Mutating a nanobody against an F5/8 type C domain

The target was an F5/8 type C domain-containing protein from Digenea, possibly one domain of it: MVLEIDRTTVSSVLNRDIKQFGKAHLFDGNPETCWSSDSGSPQWIHISLKSPECINAIRIQFQGGFSGLDTTLEAWNDNEFVGRGKDAKATVELFPKDTNVLQTLPVSLSEPFLHYRIVFHSTTDFYGRVIVYQLSLQQS

The starting binder was a 113-residue nanobody: EVQLVESGGGVVQPGGSLRLSCVASRITFGLIQMAWYRQTPGNQRDWLATIDFFGRTKYADSVKGRFTVSRDNAKNTVYLQMNSLRPEDTALYYCRDNERMYWGQGTLVTVSS

Predicted complex (target, then binder):
Amino acid sequence: MVLEIDRTTVSSVLNRDIKQFGKAHLFDGNPETCWSSDSGSPQWIHISLKSPECINAIRIQFQGGFSGLDTTLEAWNDNEFVGRGKDAKATVELFPKDTNVLQTLPVSLSEPFLHYRIVFHSTTDFYGRVIVYQLSLQQS
Amino acid sequence: EVQLVESGGGVVQPGGSLRLSCVASRITFGLIQMAWYRQTPGNQRDWLATIDFFGRTKYADSVKGRFTVSRDNAKNTVYLQMNSLRPEDTALYYCRDNERMYWGQGTLVTVSS
């Protein structure tokens, strides 16, 4: 039973070079390709699922030196963007390490959500950039 | 097109020191953040240290206190001073242009008794 993603959006792409650094590289299974954000804070990845699913972990691989630091996961079900998070929004903290190793970050959420957004409020890069080679949401 | 050439690798005894250099050529003017990584066979490149244009530095925990990154902007050169070397520091060492995401060719460091 694989999580079915409806849409992925990201905060930015380095130099707007979608071919080299775009969001498609988050899920392509290629350890040589990555999403690279532009400079500035915050940076984020928003995953909309085809149906609400409960997750218990995030698997993420950063480039060392470009890892999330102050990082949260936001979750909601409301499809209407205006007023997002008023009723169904949940927020949990994530504690990534600054390393190239694929990490499993535990997520303590009690219910399924349609939308998940990882927010990097700060990163280990001096200019706030984040680089991610792989990302997956692990079903409960 | 950026070219990065690392040098200064070699064979040293445990506890020894080496200084690596990375000369960058054909760099267009701008803020340039540079970094050092290393790689052992069959493994991904491990981040070691980062230095920005203004000389601010960050270090991986595994090398903090033993390695020092520095730069000479007039020479387009970054350095990695490696002290108190251990056999586990044996690796191919790369510099990286973190503005253009380009890798050098690497210089081999071997720490053996």
């Amino acid at each position: 039973m694989v999580l079915e993603i409806d849409r992925t959006t990201v905060s930015s792409v380095l130099n707007r070079d979608i071919k080299q650094f775009g969001k498609a590289h988050l899920f392509d299974g290629n350890p040589e390709t990555c999403w690279s954000s532009d400079s500035g804070s915050p940076q984020w990845i928003h995953i909309s699922l085809k149906s609400p699913e409960c997750i218990n972990a995030i698997r993420i691989q950063f480039q060392g030196g470009f890892s999330g630091l102050d990082t949260t996961l936001e979750a909601w079900n409301d499809n209407e963007f205006v007023g997002r998070g008023k009723d169904a929004k949940a927020t949990v903290e994530l504690f990534p390490k600054d390393t190239n190793v694929l990490q499993t970050l535990p997520v303590s959420l009690s219910e399924p959500f349609l939308h998940y957004r990882i927010v990097f409020h700060s990163t280990t890069d001096f200019y706030g950039r984040v680089i991610v080679y792989q990302l997956s949401l692990q079903q409960s | 097109e950026v070219q990065l050439v690392e040098s200064g690798g070699g064979v040293v005894q445990p506890g020894g020191s080496l200084r690596l250099s990375c000369v960058a050529s054909r760099i267009t003017f701008g803020l340039i953040q540079m970094a050092w990584y290393r790689q052992t066979p069959g493994n991904q490149r491990d981040w070691l240290a980062t230095i920005d244009f203004f000389g601010r530095t960050k270090y991986a925990d595994s090398v903090k206190g033993r390695f020092t990154v520095s730069r000479d902007n007039a020479k387009n050169t970054v350095y990695l001073q490696m002290n108190s070397l251990r056999p586990e520091d044996t690796a191919l060492y790369y510099c990286r242009d973190n503005e253009r995401m380009y890798w050098g060719q690497g210089t081999l460091v071997t720490v053996s008794s």

The site lay mostly on loops. The nanobody's CDR1 and CDR2 met the target's Thr124 to Tyr127, its CDR3 reached Arg129 and a nonpolar patch of Leu14, Phe21, Phe66 and Ile131, and its framework lay against Gln61, Gln63 to Gly65, Asp98 and Asn100. Numbering is sequential along each chain rather than by an antibody scheme.

All structures and binding outcomes here were computed, and none was measured. Each variant was made from and compared with the reference, the best design so far. Mutated residues are always the binder's.

1. Asp52 was changed to Tyr and Lys58 to Arg. Both had rested on target Phe126, and the lysine had hydrogen-bonded to the backbone of target Thr124. The variant was predicted to bind worse. The model could not place it reliably, so neither mutation could be singled out.

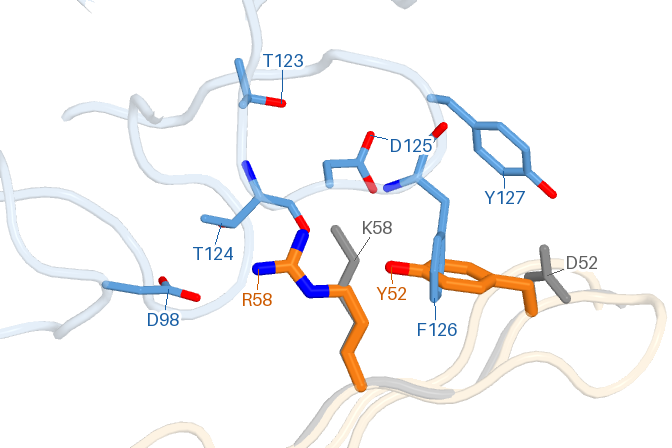
Lys58 to Arg and Asp52 to Tyr, overlaid on the reference pose near target Thr124 and Phe126, with old side chains gray, new ones orange and target residues blue. Dashes in these pictures mark polar contacts in a single prediction; the text goes by what most predictions agree on, which may be fewer bonds.

2. This variant combined Leu31 to Asp, Gln33 to Arg and Met101 to Leu. Leu31 had no steady partner, Gln33 had hydrogen-bonded to target Asp125, and Met101 had occupied the nonpolar patch. By the model, binding became less likely. No dependable pose emerged, though a shorter, branched leucine may have fitted the patch poorly.

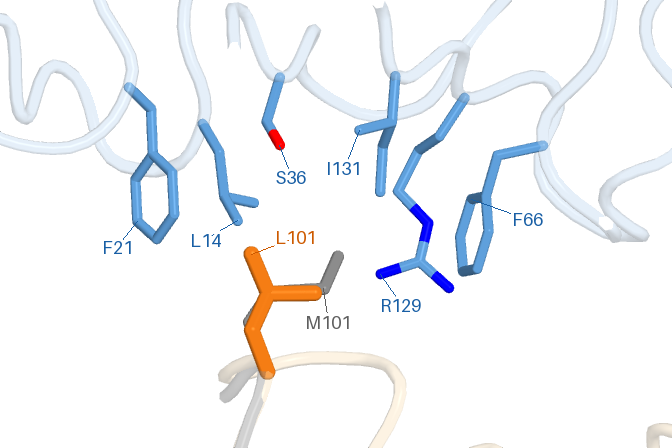
Met101 to Leu, overlaid on the reference pose beside target Leu14, Phe21, Phe66 and Ile131.

3. Asp52 to Asn, Phe53 to Ile and Thr57 to Val all fell in CDR2. Asp52 had lain against target Phe126, while Phe53 only grazed Tyr127 and Thr57 grazed Phe126. Weaker binding was predicted. With the pose uncertain, contacts offered no explanation.

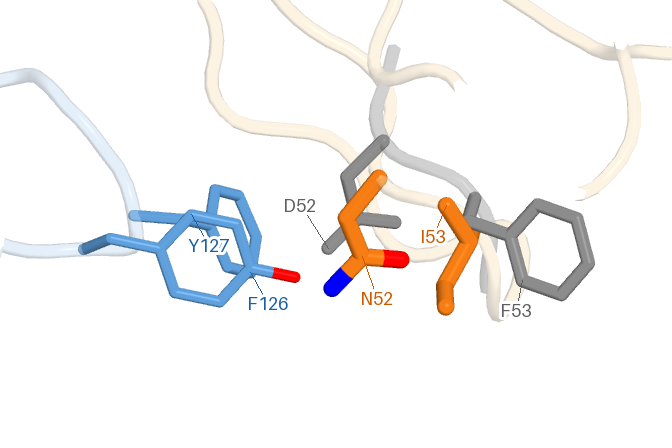
Asp52 to Asn and Phe53 to Ile, near target Phe126 and Tyr127.

4. Asp52 to Tyr was paired with Phe53 to Pro, replacing the residues beside target Phe126 and Tyr127, respectively. The pair was expected to hurt binding. Proline restricts a loop's backbone, but without a trustworthy pose its effect could not be separated from the tyrosine's.

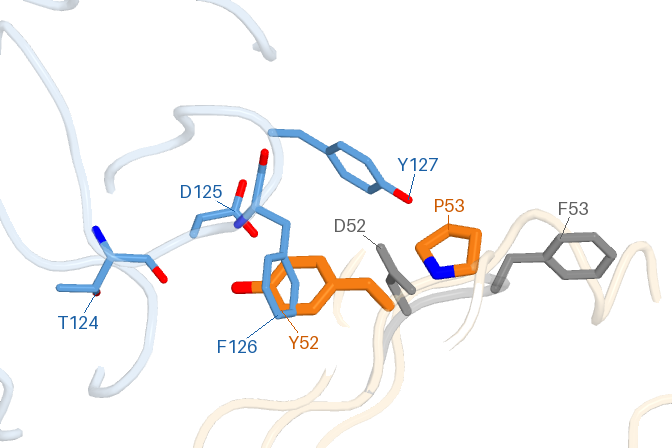
Asp52 to Tyr and Phe53 to Pro, overlaid on the reference pose by target Thr124 to Tyr127.

5. The next mutations were Thr57 to Gly, Lys58 to Arg and Arg96 to Glu. Thr57 had brushed target Phe126, Lys58 had engaged Thr124 and Phe126, and Arg96 had skimmed Gln63, Phe66 and Ile131. This variant was less likely to bind, by the model, and its placement was unclear. The flexible glycine or the charge reversal could have been responsible.

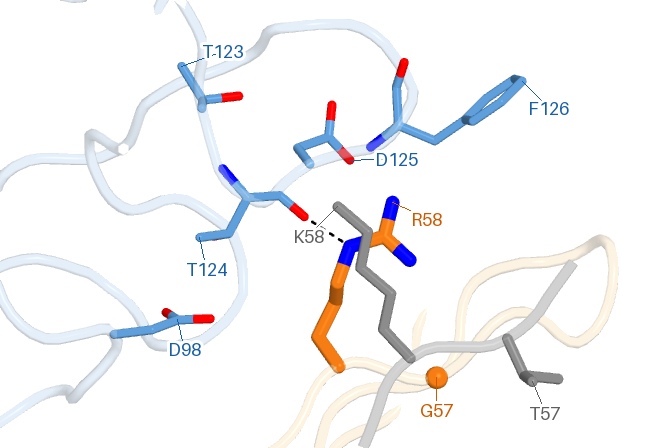
Lys58 to Arg and Thr57 to Gly, near target Asp98, Thr124 and Phe126.

6. Leu31 to Trp came with Arg56 to Asn and Glu99 to Asp. Leu31 had no lasting contact, Arg56 had leaned on target Phe126, and Glu99 had formed a salt bridge with target Arg129. Predicted binding was worse. No reliable structure showed which change mattered.

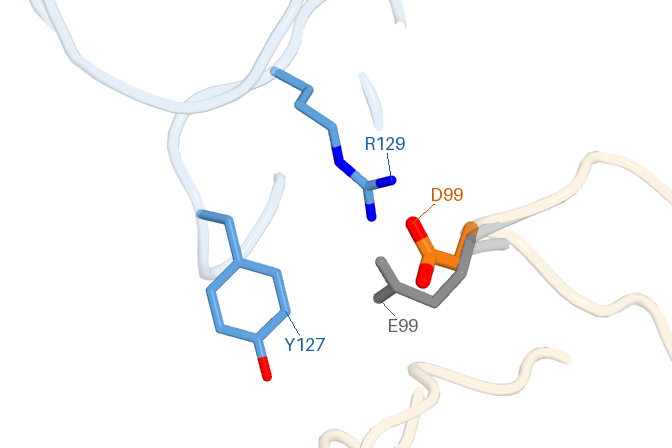
Glu99 to Asp, overlaid on the reference pose next to target Tyr127 and Arg129.

7. Asp52 to Tyr and Glu99 to Asp altered a contact with target Phe126 and the bridge to target Arg129. The variant was predicted to bind more weakly, and its pose was unresolved. Tyr52 had now appeared with three different partners, suggesting that the starting design did not readily accommodate it.

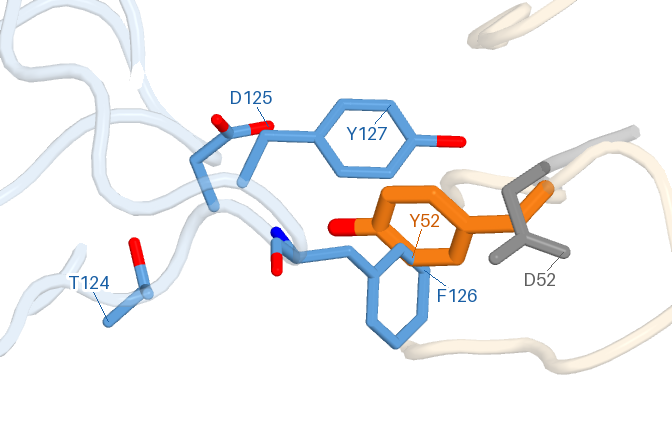
Asp52 to Tyr, overlaid on the reference pose by target Thr124 to Tyr127.

8. Phe53 to Pro was combined with Lys58 to Arg. Phe53 had grazed target Tyr127, and Lys58 had touched Phe126 and bonded to the Thr124 backbone. The variant was predicted to bind better and became the reference. Arg58 kept those contacts, settled against Thr124 and added a salt bridge to target Asp98, while Pro53 still only grazed Tyr127. Arginine's broad charged tip plausibly helped it span both loops. However, each mutation had also appeared in rejected variants, and neither was tested alone.

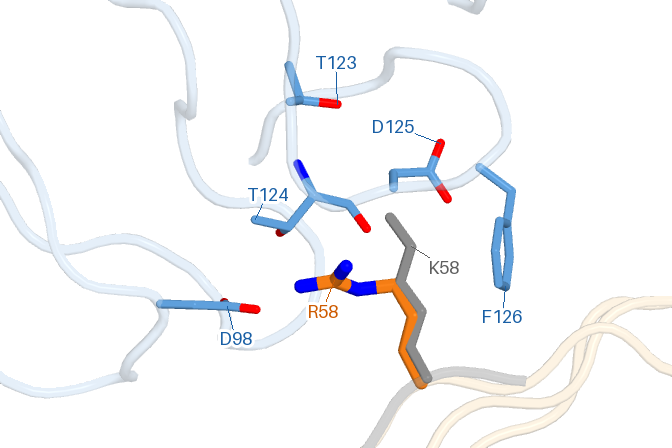
Lys58 to Arg, among target Asp98, Thr124 and Phe126.

9. Arg58 to Pro and Arg96 to Lys replaced the residue bridging to target Asp98 and one lightly touching target Gln63 and Phe66. Predicted binding was far worse, with no credible pose. Proline cannot form that salt bridge and may have distorted the backbone, making it the likelier cause.

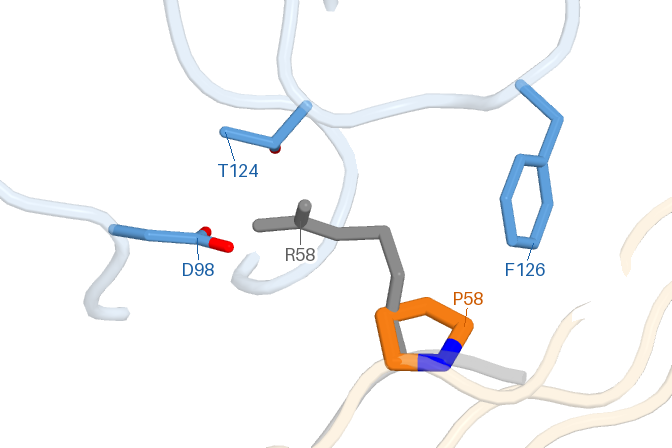
Arg58 to Pro, overlaid on the reference pose with target Asp98, Thr124 and Phe126.

10. Asp52 was changed to Met and Thr57 to Val. The first had pressed on target Phe126 and the second had brushed it. By the model, the variant was much less likely to bind. Its position was uncertain, but simply adding nonpolar side chains near that ring apparently did not suffice.

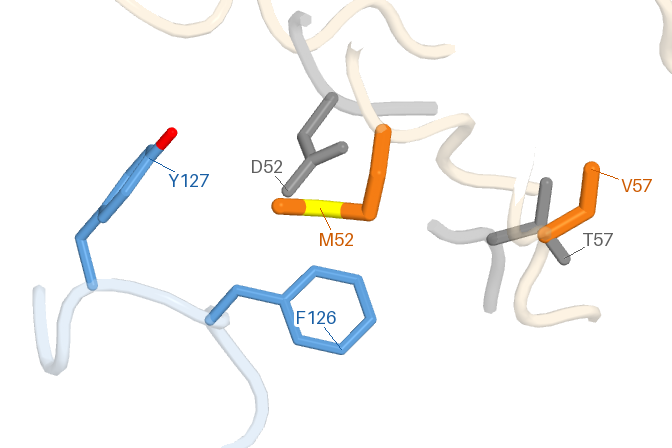
Asp52 to Met and Thr57 to Val, near target Phe126 and Tyr127.

11. Asp52 to Asn and Arg56 to Glu changed residues that both lay on target Phe126. Together they were expected to hurt binding greatly, and the complex could not be modelled with confidence. Glu56 may have disturbed the charge balance around binder Arg58 and target Asp98.

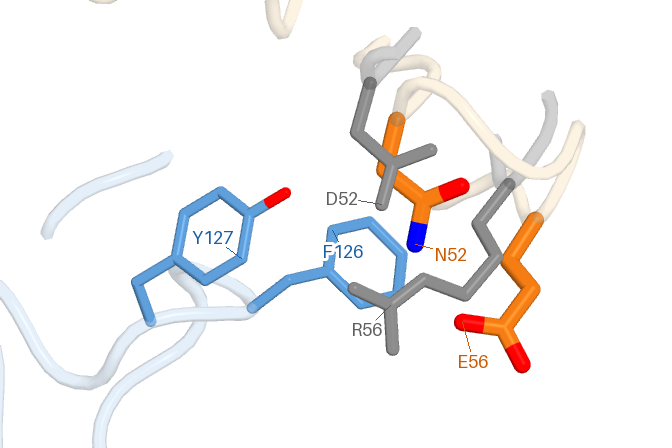
Asp52 to Asn and Arg56 to Glu, near target Phe126 and Tyr127.

12. Glu99 to Asp was joined by Met101 to Phe. Glu99 had bridged to target Arg129, and Met101 had covered Leu14, Phe66 and Ile131. Tighter binding was predicted, and both mutations were carried forward. Phe101 covered the same residues, whereas Asp99 lost the bridge and only skimmed Tyr127 and Arg129. Binder Gln33 gained contact with target Tyr127, binder Gln44 bonded to the backbone of target Pro31, and binder Tyr37 lost its bond to target Gly64. A rigid aromatic ring probably suited the nonpolar patch, although its contribution was not isolated.

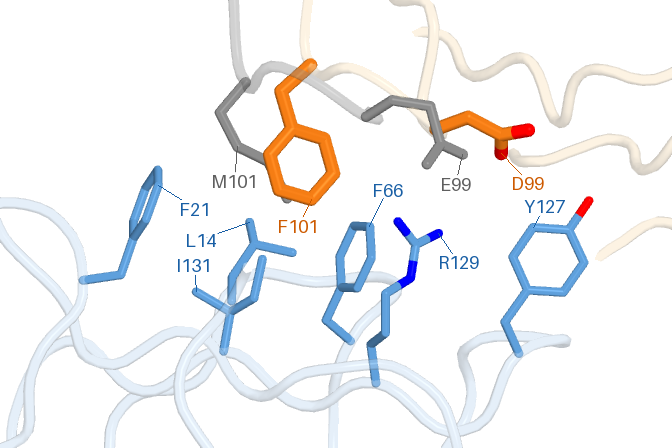
Met101 to Phe and Glu99 to Asp, with target Leu14, Phe66, Tyr127, Arg129 and Ile131.

13. This variant carried Thr28 to Asp, Asp52 to Tyr and Asn98 to Gln. Thr28 had no steady contact, Asp52 had rested on target Phe126, and binder Asn98 had touched Phe66 and bonded through its backbone to Arg129. It was predicted to bind far better and became the reference. Asp28 remained uninvolved and Gln98 kept the old contacts, while Tyr52 lay on Phe126 and hydrogen-bonded to the Thr124 backbone.

Elsewhere, binder Leu31 gained a backbone bond to target Tyr127, and Gln33 shifted from Tyr127 to Phe126, bonding to its backbone. Binder Tyr37 lost its bond to Gln63, and Thr50 left Phe126. Tyrosine's ring and hydroxyl seemed to suit this loop, but given variants 1, 4 and 7, any benefit probably depended on the accompanying or accumulated mutations.

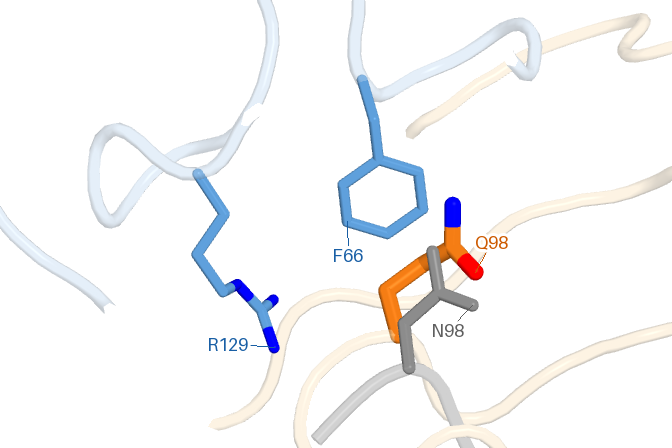
Asn98 to Gln, beside target Phe66 and Arg129.

14. Tyr52 to Trp and Arg58 to Leu replaced the residue bonded to target Thr124 and the one bridging to target Asp98. Much weaker binding was predicted, and no pose was convincing. Tryptophan lacks the hydroxyl and leucine the charge, so both polar links were probably lost.

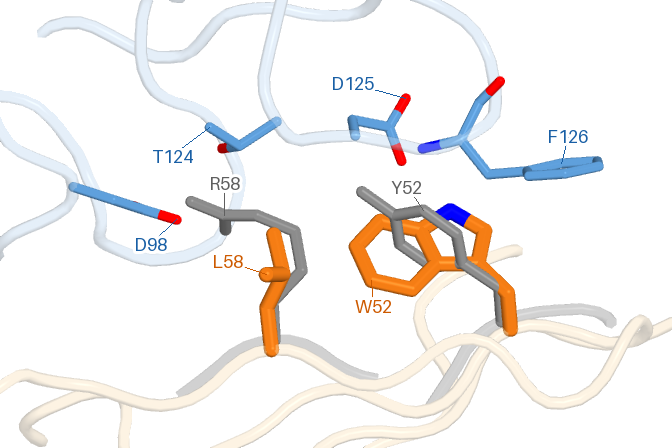
Tyr52 to Trp and Arg58 to Leu, overlaid on the reference pose by target Asp98, Thr124 and Phe126.

15. Tyr52 to Trp was next paired with Asp99 to Glu. Tyr52 had engaged target Thr124 and Phe126. In the current reference, Asp99 had lain against Tyr127, hydrogen-bonded to it and made a backbone bond to Arg129. The model made binding far less likely and gave no firm placement. Since Glu99 had been tolerated earlier, the bulky tryptophan was the stronger suspect.

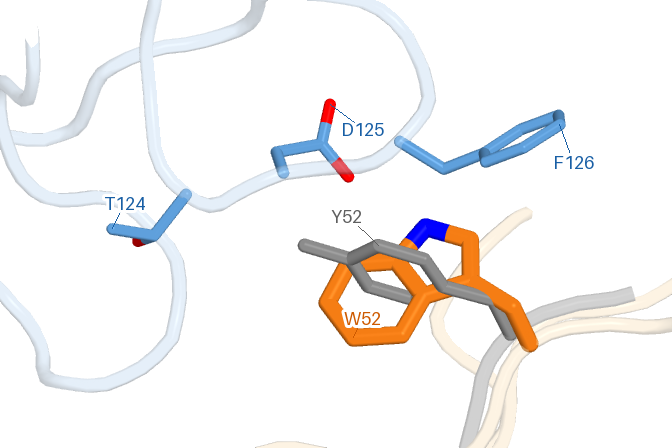
Tyr52 to Trp, overlaid on the reference pose by target Thr124 to Phe126.

16. Pro53 to Gln and Asp99 to Ile changed residues that now rested on target Phe126 and Tyr127, respectively. The variant was predicted to bind far worse. Its pose was doubtful, but isoleucine cannot hydrogen-bond through its side chain, and glutamine may have loosened CDR2.

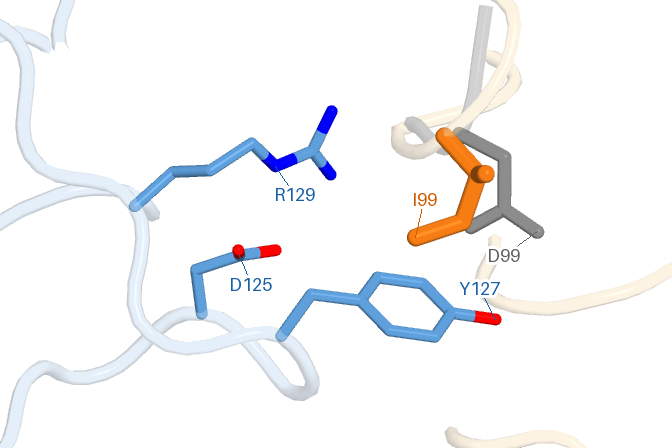
Asp99 to Ile, overlaid on the reference pose with target Asp125, Tyr127 and Arg129.

17. Gln33 was changed to Phe and Gln98 to Glu. Gln33 had bonded to target Asp125 and the Phe126 backbone, and Gln98 had contacted Phe66 and Arg129. The changes were expected to hurt binding badly, and left the pose undetermined. Phenylalanine probably forfeited those hydrogen bonds, while glutamate may have put a charge against nonpolar Phe66.

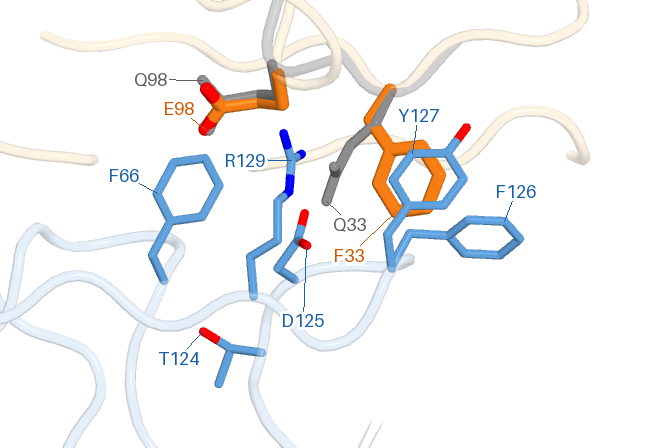
Gln33 to Phe and Gln98 to Glu, overlaid on the reference pose near target Phe66, Asp125, Phe126 and Arg129.

18. Tyr52 to Asp and Arg58 to Lys restored starting residues where the reference had bonded to target Thr124 and Asp98. The variant was predicted to bind much more weakly. Both residues touched Phe126 and Lys58 took over the Thr124 bond, but the salt bridge vanished. Binder Leu31 lost its bond to Tyr127, Gln33 lost its bond to Phe126, and Pro53 slipped off that ring. Earlier contacts of binder Gln33, Tyr37 and Thr50 returned without compensating. Tyr52 and Arg58, taken as a pair, thus appeared to seat the nanobody on this loop.

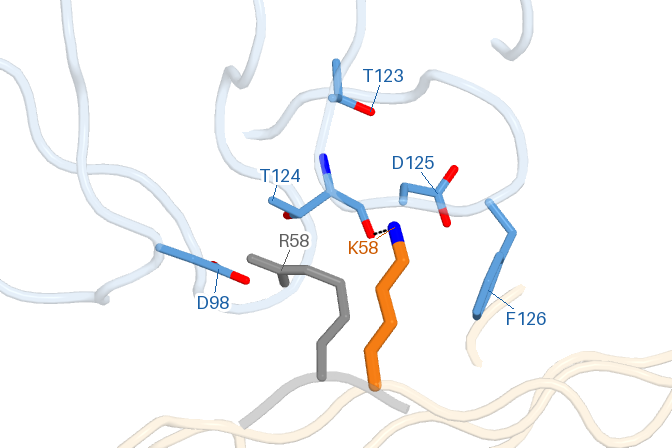
Arg58 to Lys, among target Asp98, Thr124 and Phe126.

The best design was variant 13, with Asp28, Tyr52, Pro53, Arg58, Gln98, Asp99 and Phe101. It had a confidently modelled interface and was predicted to bind far better than the start: EVQLVESGGGVVQPGGSLRLSCVASRIDFGLIQMAWYRQTPGNQRDWLATIYPFGRTRYADSVKGRFTVSRDNAKNTVYLQMNSLRPEDTALYYCRDQDRFYWGQGTLVTVSS

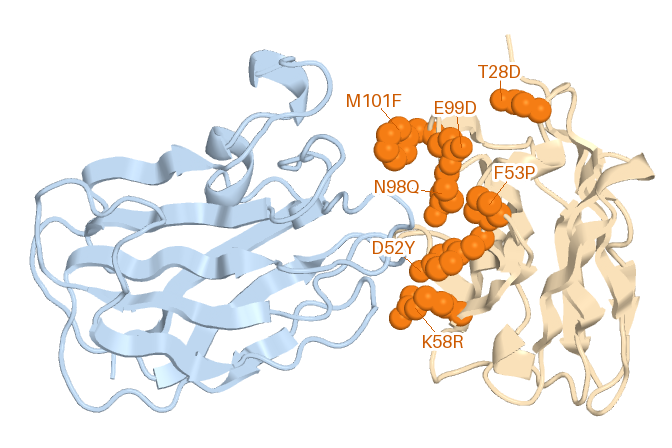
The final complex, with the target pale blue, the binder pale orange and side chains that differ from the start as orange spheres.

The predictions favored a binder that met the target's Thr124 to Tyr127 loop with both rings and hydrogen bonds. Tyr52 and Pro53 lay against target Phe126, Gln33 bonded to Asp125 and Phe126, and a short, polar Asp99 engaged Tyr127. Arginine at binder position 58 reached target Asp98, while an aromatic residue at 101 and a neutral glutamine at 98 covered the nonpolar patch around Phe66. Binder Tyr37, Gln44, Arg45 and Trp47 supplied framework contacts and were never varied.

The predictions disfavored variants with tryptophan at 52, loss of arginine at 58, replacement of Gln33, isoleucine at 99, or glutamate at 56, 96 or 98. These mutations all came in combinations, so each warning is tentative. Tyrosine at 52 was favored only once the other retained mutations were present, so a residue rejected in one background can merit another test in a new one.